Q: What surface of the target does this binder cover?

A: The target is an RNA polymerase sigma-70 region 4 domain-containing protein from Chloroflexota. The modelled site takes in its C-terminal stretch, an internal loop and parts of nearby helices. Structures and outcomes here are all computed, so experiments might show something different.

Q: The target sequence is: MSQREVLIMLAHAQWCAACRGRLVADPDAVFIGRALSAAEKEILTRLTEEDFTTPGTLARALEITVSEIQSYNEHPVARLRHF

The starting minibinder, 94 residues long, is: SSRIRRFSEEQKEELYGILMRLKFSAMRLYPRANPEDKEVISELIRTIYETIDAILENRFTESYLDQLERMAERVADPDLRRELEEAIEVIRRN

In silico complex, binder last:
């Protein structure tokens, strides 16, 4: 289980509109090489641009806490790992 | 292999750029690759991400370089393999 990978991707997608758009439009391409379970891929595939409106909206869509959504916001990996 | 090697911020920027270019080269080949090569390319992209993470988080060890070298032996596309080998050499020299 790679909760770290999901949180890294979400932290990046929250601030990088180009990568967010690619995740929403073509998630399978974004998933190449990422350590994601099938369940994690399914959850990420259901996300829409509207889910990224606020950290609260995203947290509700994923059924996790806002604290979790924001845990990687300042991490250099999340800021720099473009999709 | 267990010894952490730290890079300066300038080195991190250089290595990040090289590894990201390599990753995008691998991604460009993925759709046209046969199933066996798709698996190798996917593993390479994962290895690249892991190496970038280690460099940026100051936890890089020689084991990451060893893994990239093993991947170079498995990459079928000669241009991708050459680019991977060049990246390995840059990391080794830094």

The first round changes binder serine 42 to threonine, in helix 2. The starting design has no reliable placement, so the serine's contacts are unknown. Does this hurt or help binding?

A: It is predicted to help, and becomes the current lead. Thr42 rests against target Ile32, whose hydrophobic side chain probably suits the added methyl group.

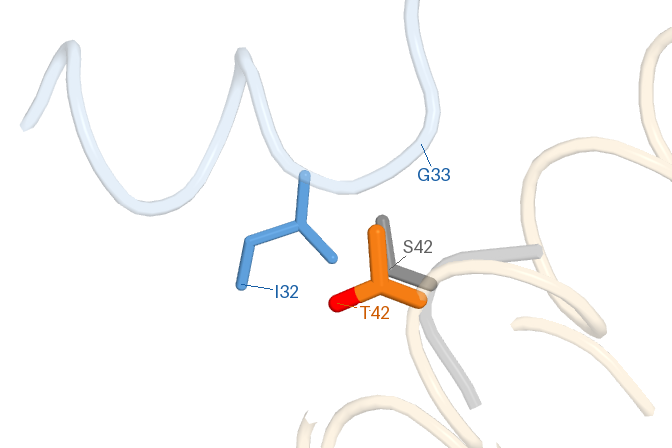
Serine 42 to threonine near target Ile32 and Gly33, with the old side chain gray, the new one orange and target residues blue. Here and below, any dashes link polar atoms that lie close in one sampled model; some don't hold up in repeat predictions, and the text doesn't count them.

Q: Binder Met20, in helix 1, lies against target His82. Does methionine 20 to tryptophan make the binder less effective?

A: Yes, far less effective in the prediction, so the lead stands. No dependable pose emerges, perhaps because the bulky ring is hard to accommodate in this lead.

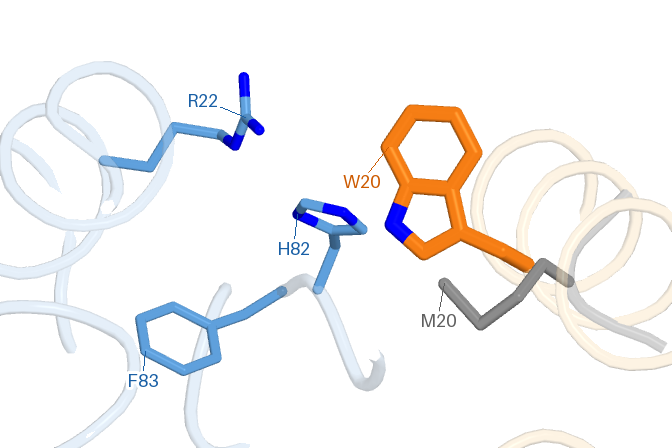
Methionine 20 to tryptophan, with target Arg22, His82 and Phe83.

Q: In helix 2, Ile45 contacts target Ile32 and Gly33. After isoleucine 45 to phenylalanine, does the binder attach better?

A: No, it is expected to attach far less well, and isoleucine stays. The placement becomes uncertain; the ring may be too large so near the target loop's backbone.

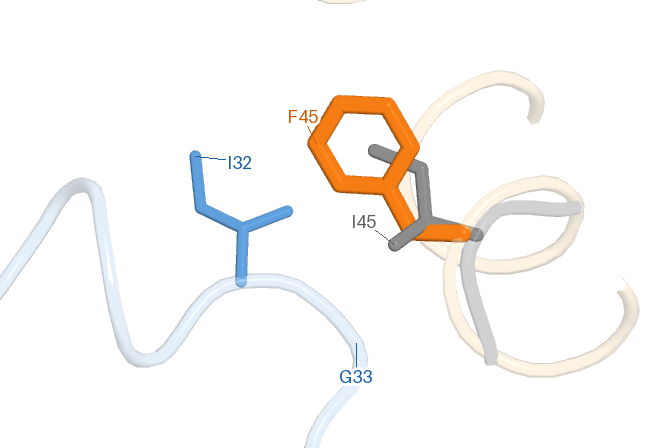
Isoleucine 45 to phenylalanine, with target Ile32 and Gly33.

Q: Next come tyrosine 30 to tryptophan, isoleucine 45 to phenylalanine and glutamate 57 to phenylalanine. Tyr30, in helix 1, touches target Ile32, as Ile45 does. Glu57, in helix 2, salt-bridges target Arg4, hydrogen-bonds to His75 and touches Val77. Is the target held more firmly?

A: No, far less firmly by prediction, and the set is dropped. No clear pose remains. Phe45 already fares badly alone, so the other two cannot be judged.

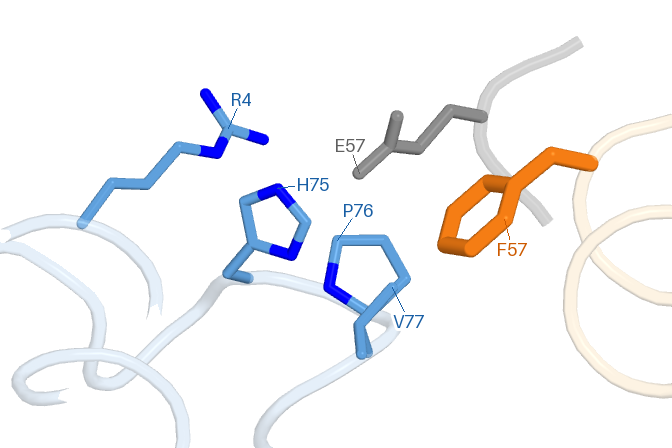
Glutamate 57 to phenylalanine, with target Arg4, His75, Pro76 and Val77.

Q: Is the variant with only tyrosine 30 to histidine, at that contact with target Ile32, predicted to be the better binder?

A: No, predicted comparable, so tyrosine stays. His30 also leans on Ile32, suggesting that a smaller ring suffices.

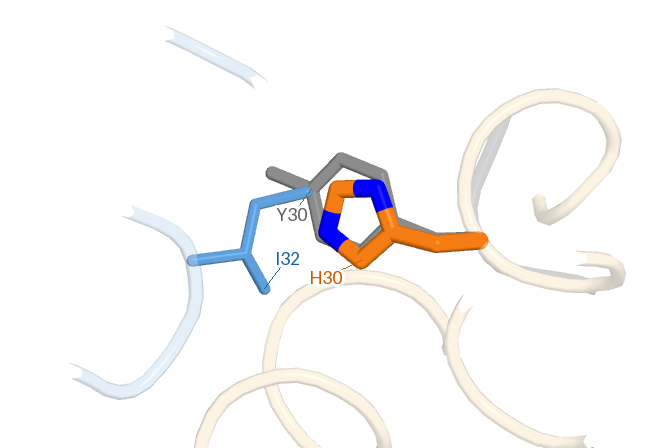
Tyrosine 30 to histidine, with target Ile32.

Q: Tyr16, in helix 1, touches target Leu80 and hydrogen-bonds to its backbone. Say whether tyrosine 16 to histidine hurts or helps.

A: It helps predicted binding and joins the lead. His16 keeps both interactions, so the contacts alone do not explain the gain.

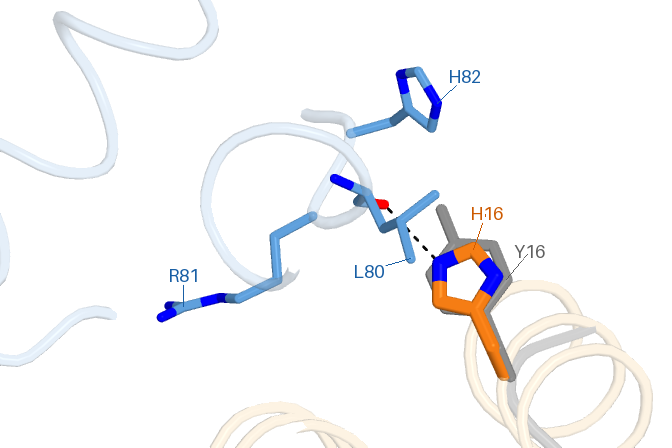
Tyrosine 16 to histidine, with target Leu80, Arg81 and His82.

Q: Met20 meets target His82, while Ile45 and its helix 2 neighbor Arg46 both meet target Gly33. Do methionine 20 to arginine, isoleucine 45 to histidine and arginine 46 to glutamine render the binder less effective?

A: Yes, far less effective as modelled, and none is kept. The binder has no settled position. Making two hydrophobic contacts polar could be responsible, though no single mutation is isolated.

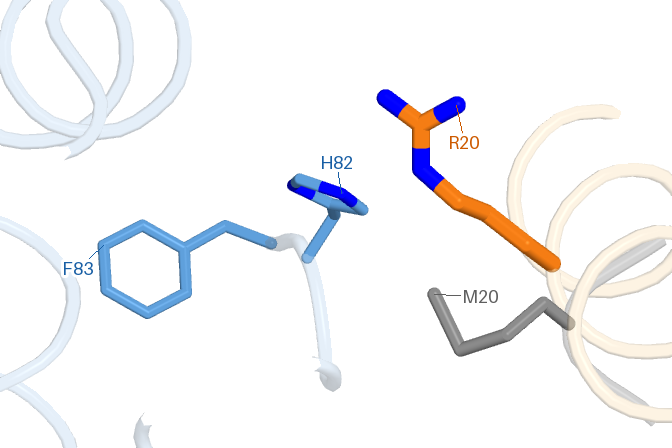
Methionine 20 to arginine, with target His82 and Phe83.

Q: In helix 2, Tyr49 touches target Gly33, Arg34 and Arg81, hydrogen-bonding to Arg34, and Leu56 covers target Val77 and Leu80. The binder's loop residue Arg59 sits near the like-charged target Arg4. Is attachment better after tyrosine 49 to glutamine, leucine 56 to phenylalanine and arginine 59 to glutamate?

A: No, predicted attachment is far poorer, and the lead is unchanged. The pose is unresolved. Losing the ring at 49 or crowding 56 may outweigh any relief of charge repulsion.

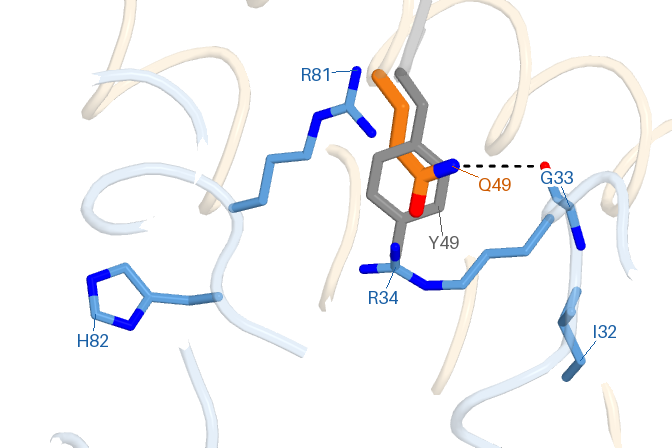
Tyrosine 49 to glutamine, with target Ile32, Gly33, Arg34, Arg81 and His82.

Q: Asp53, in helix 2, forms salt bridges with target Arg4 and Arg81 and touches Val77. Does aspartate 53 to histidine leave the target bound more firmly?

A: No, far less firmly in the model, so aspartate stays. No trustworthy placement survives, probably because the larger, mostly neutral histidine cannot balance those arginines.

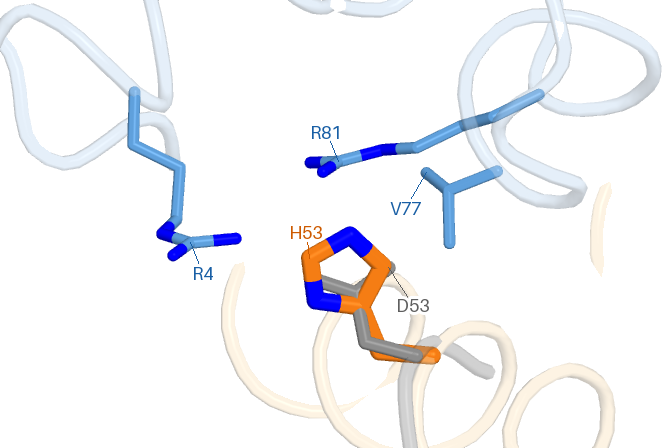
Aspartate 53 to histidine, with target Arg4, Val77 and Arg81.

Q: Phe24, in helix 1, rests on target Phe83. Is the phenylalanine 24 to glutamate variant predicted to bind better?

A: Yes, predicted better, and it becomes the current lead. Glu24 only grazes Phe83, while binder Met27 gains contact with target Ile32. Binder Lys23 loses its hydrogen bond to the target's His82 backbone, and Asp53 its packing against target Arg81. These shifts offer no clear explanation.

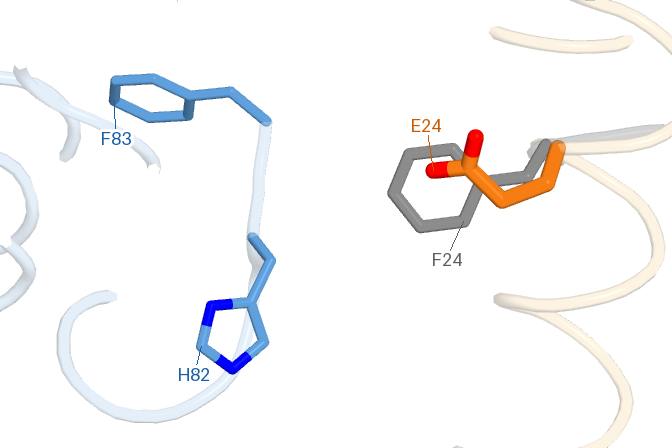
Phenylalanine 24 to glutamate, with target His82 and Phe83.

Q: Glu13, in helix 1, has no lasting target contact, Met20 touches target His82, and Tyr49 touches target Gly33, Arg34 and Arg81. Together, do glutamate 13 to leucine, methionine 20 to tryptophan and tyrosine 49 to phenylalanine hurt or help?

A: They help predicted binding, and all are carried forward. Leu13 brushes target Leu80, Trp20 lies on target His82 and hydrogen-bonds to the Phe83 backbone, and Phe49 retains target Arg34 and Arg81.

Elsewhere, binder Glu24 gains a salt bridge with target Arg22, Lys23 comes near that same positive charge, and Ile52 meets target Arg81. Binder His16 and Arg46 stop packing against target Leu80 and Ala35 respectively, and Asp53 loses its bridge to target Arg4. Since Trp20 fares badly alone in an earlier lead, its effect seems to depend on its companions or the intervening mutations at 16 and 24.

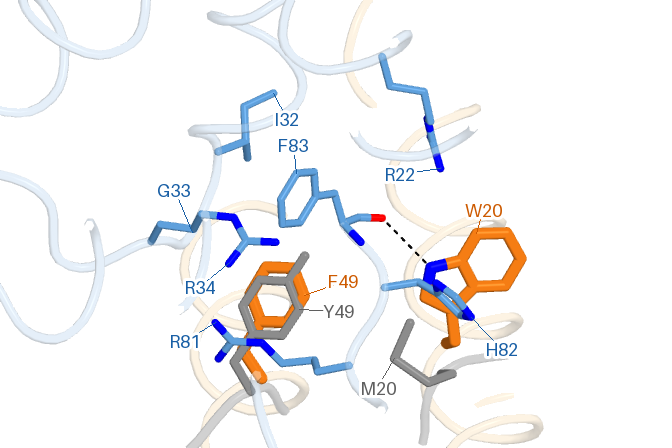
Tyrosine 49 to phenylalanine and methionine 20 to tryptophan, with target Arg22, Arg34, Arg81, His82 and Phe83.

Q: Glu57 pairs with target Arg4 and lies against His75 and Val77. Does glutamate 57 to aspartate make the binder less effective?

A: Yes, less effective by prediction, so glutamate stays. Asp57 only skims target His75 and Pro76, and binder Leu56 trades target Pro76 for Arg81. The shorter acid apparently cannot reach Arg4.

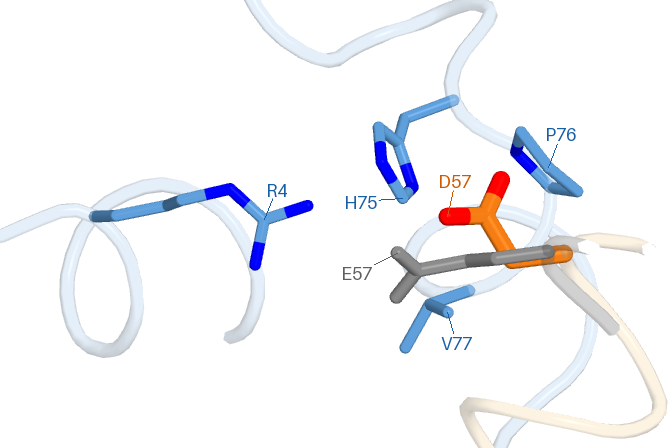
Glutamate 57 to aspartate, with target Arg4, His75, Pro76 and Val77.

Q: Lys23, in helix 1, hydrogen-bonds to the target's Phe83 backbone near Arg22. Tyr30 touches target Ile32, and Glu57 bridges to target Arg4. Does the binder attach better after lysine 23 to proline, tyrosine 30 to histidine and glutamate 57 to leucine?

A: No, it is expected to attach far less well, and the set is discarded. There is no credible pose. Proline may disturb the helix, and leucine cannot form the salt bridge.

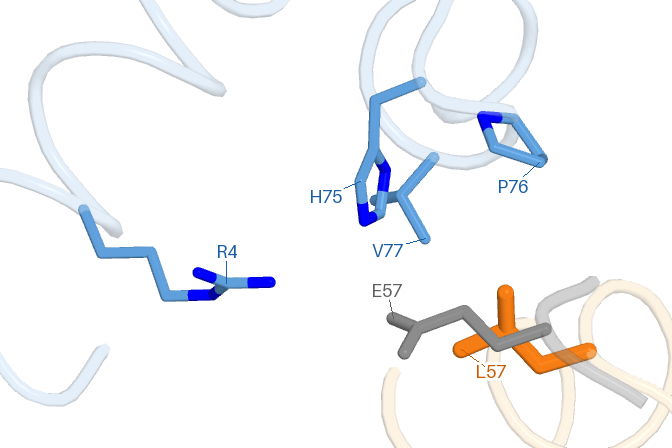
Glutamate 57 to leucine, with target Arg4, His75, Pro76 and Val77.

Q: Does lysine 23 to proline alone, replacing that partner of the target's Phe83 backbone, give a firmer hold?

A: No, the computed hold is far weaker, so lysine stays. Pro23 makes no persistent contact, and Trp20 also loses its bond to Phe83, although His16 regains packing with target Leu80. Losing those backbone bonds is a likely cause, possibly alongside helix distortion.

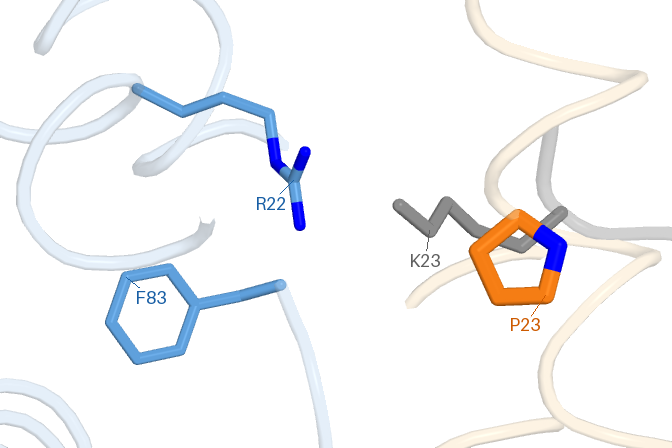
Lysine 23 to proline, with target Arg22 and Phe83.

Q: Glu24 pairs with target Arg22, Asp53 pairs with target Arg81, and Leu56 covers target Pro76, Val77 and Leu80. Is a variant combining glutamate 24 to alanine, aspartate 53 to glutamate and leucine 56 to methionine predicted to bind better?

A: No, predicted far worse, and the lead stands. The binder cannot be placed reliably. Removing one salt bridge while lengthening the acid in another may spoil the fit, but the effects cannot be separated.

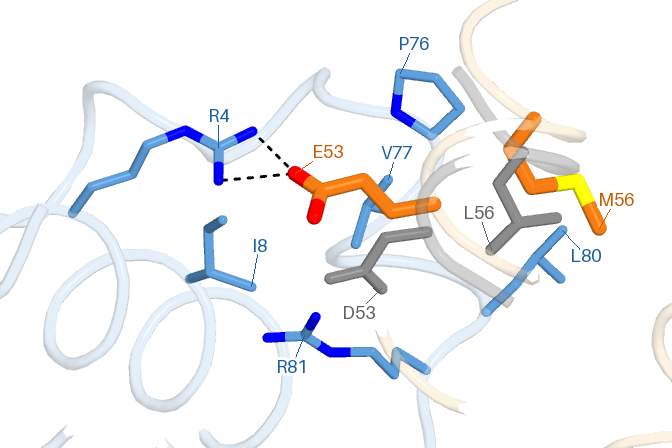
Aspartate 53 to glutamate and leucine 56 to methionine, with target Arg4, Pro76, Val77, Leu80 and Arg81.

Q: Met27, in helix 1, touches target Ala29 and Ile32. Does methionine 27 to leucine hurt or help?

A: It helps modelled binding and enters the lead. Leu27 touches only Ile32, so added contact is not the explanation. Perhaps the less flexible leucine costs less to hold in place.

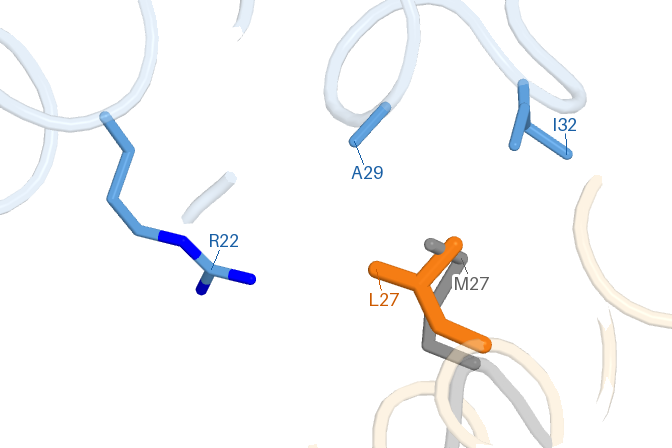
Methionine 27 to leucine, with target Arg22, Ala29 and Ile32.

Q: Lys23 still bonds to the target's Phe83 backbone, close to Arg22. Does lysine 23 to arginine render the binder less effective?

A: Yes, far less effective in the prediction, so lysine remains. Arg23 stays near the like-charged Arg22, while both it and Trp20 lack the bond to Phe83. Proline loses the same bonds, suggesting that lysine's geometry matters beyond its charge.

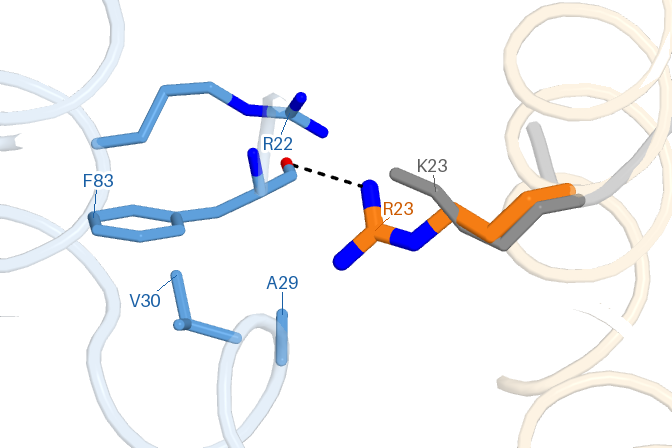
Lysine 23 to arginine, with target Arg22, Ala29, Val30 and Phe83.

Q: Leu56 sits against target Pro76, Val77 and Leu80. Does leucine 56 to alanine leave the target bound more firmly?

A: No, about as firmly by prediction, and leucine is retained. Ala56 reaches the same residues, and His16 gains packing with target Leu80, so bulk at 56 seems dispensable.

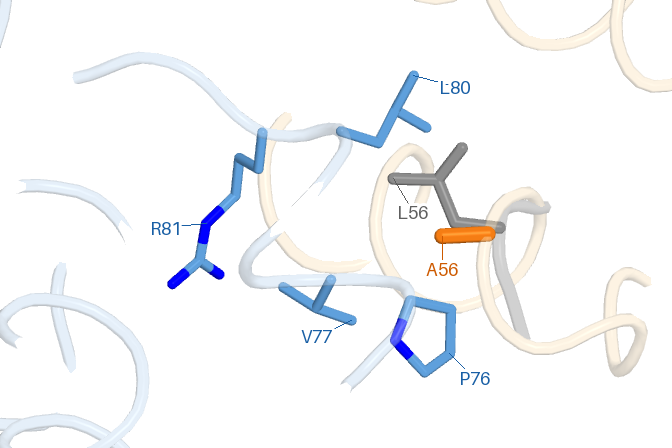
Leucine 56 to alanine, with target Pro76, Val77, Leu80 and Arg81.

Q: Which design comes out best overall?

A: The lead carrying Leu13, His16, Trp20, Glu24, Leu27, Thr42 and Phe49. It is predicted to bind far better than the start, with a confidently modelled interface.

Its sequence is: SSRIRRFSEEQKLELHGILWRLKESALRLYPRANPEDKEVITELIRTIFETIDAILENRFTESYLDQLERMAERVADPDLRRELEEAIEVIRRN

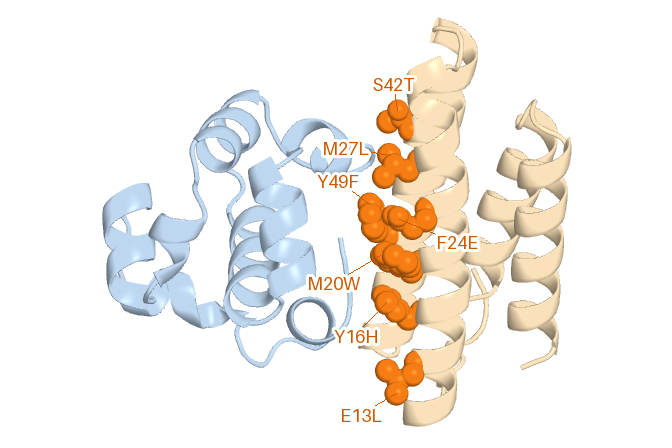
The whole final complex, with the target pale blue, the binder pale orange and side chains that differ from the start as orange spheres.

Q: What does this target want from a binder?

A: The predictions favor two helices serving three patches. At the target's C-terminus, they favor hydrogen bonds to the backbone: binder His16 to Leu80 and His82, and binder Trp20 and Lys23 to Phe83. Lysine looks hard to replace, while tryptophan depends on its surroundings.

Along the target's Ile32 to Arg34 loop, they favor largely nonpolar packing, with modest side chains at binder positions 27, 42 and 45 and rings at 30 and 49.

For the target's arginines, they favor acids of suitable reach: binder Glu24 for Arg22, Asp53 for Arg81 and Glu57 for Arg4. Nearby, binder position 56 accepts leucine or alanine.

They disfavor phenylalanine at 45, histidine at 53, a shortened acid at 57, and proline or arginine at 23. Even a mutation that preserves charge can weaken predicted binding when a specific bond is lost.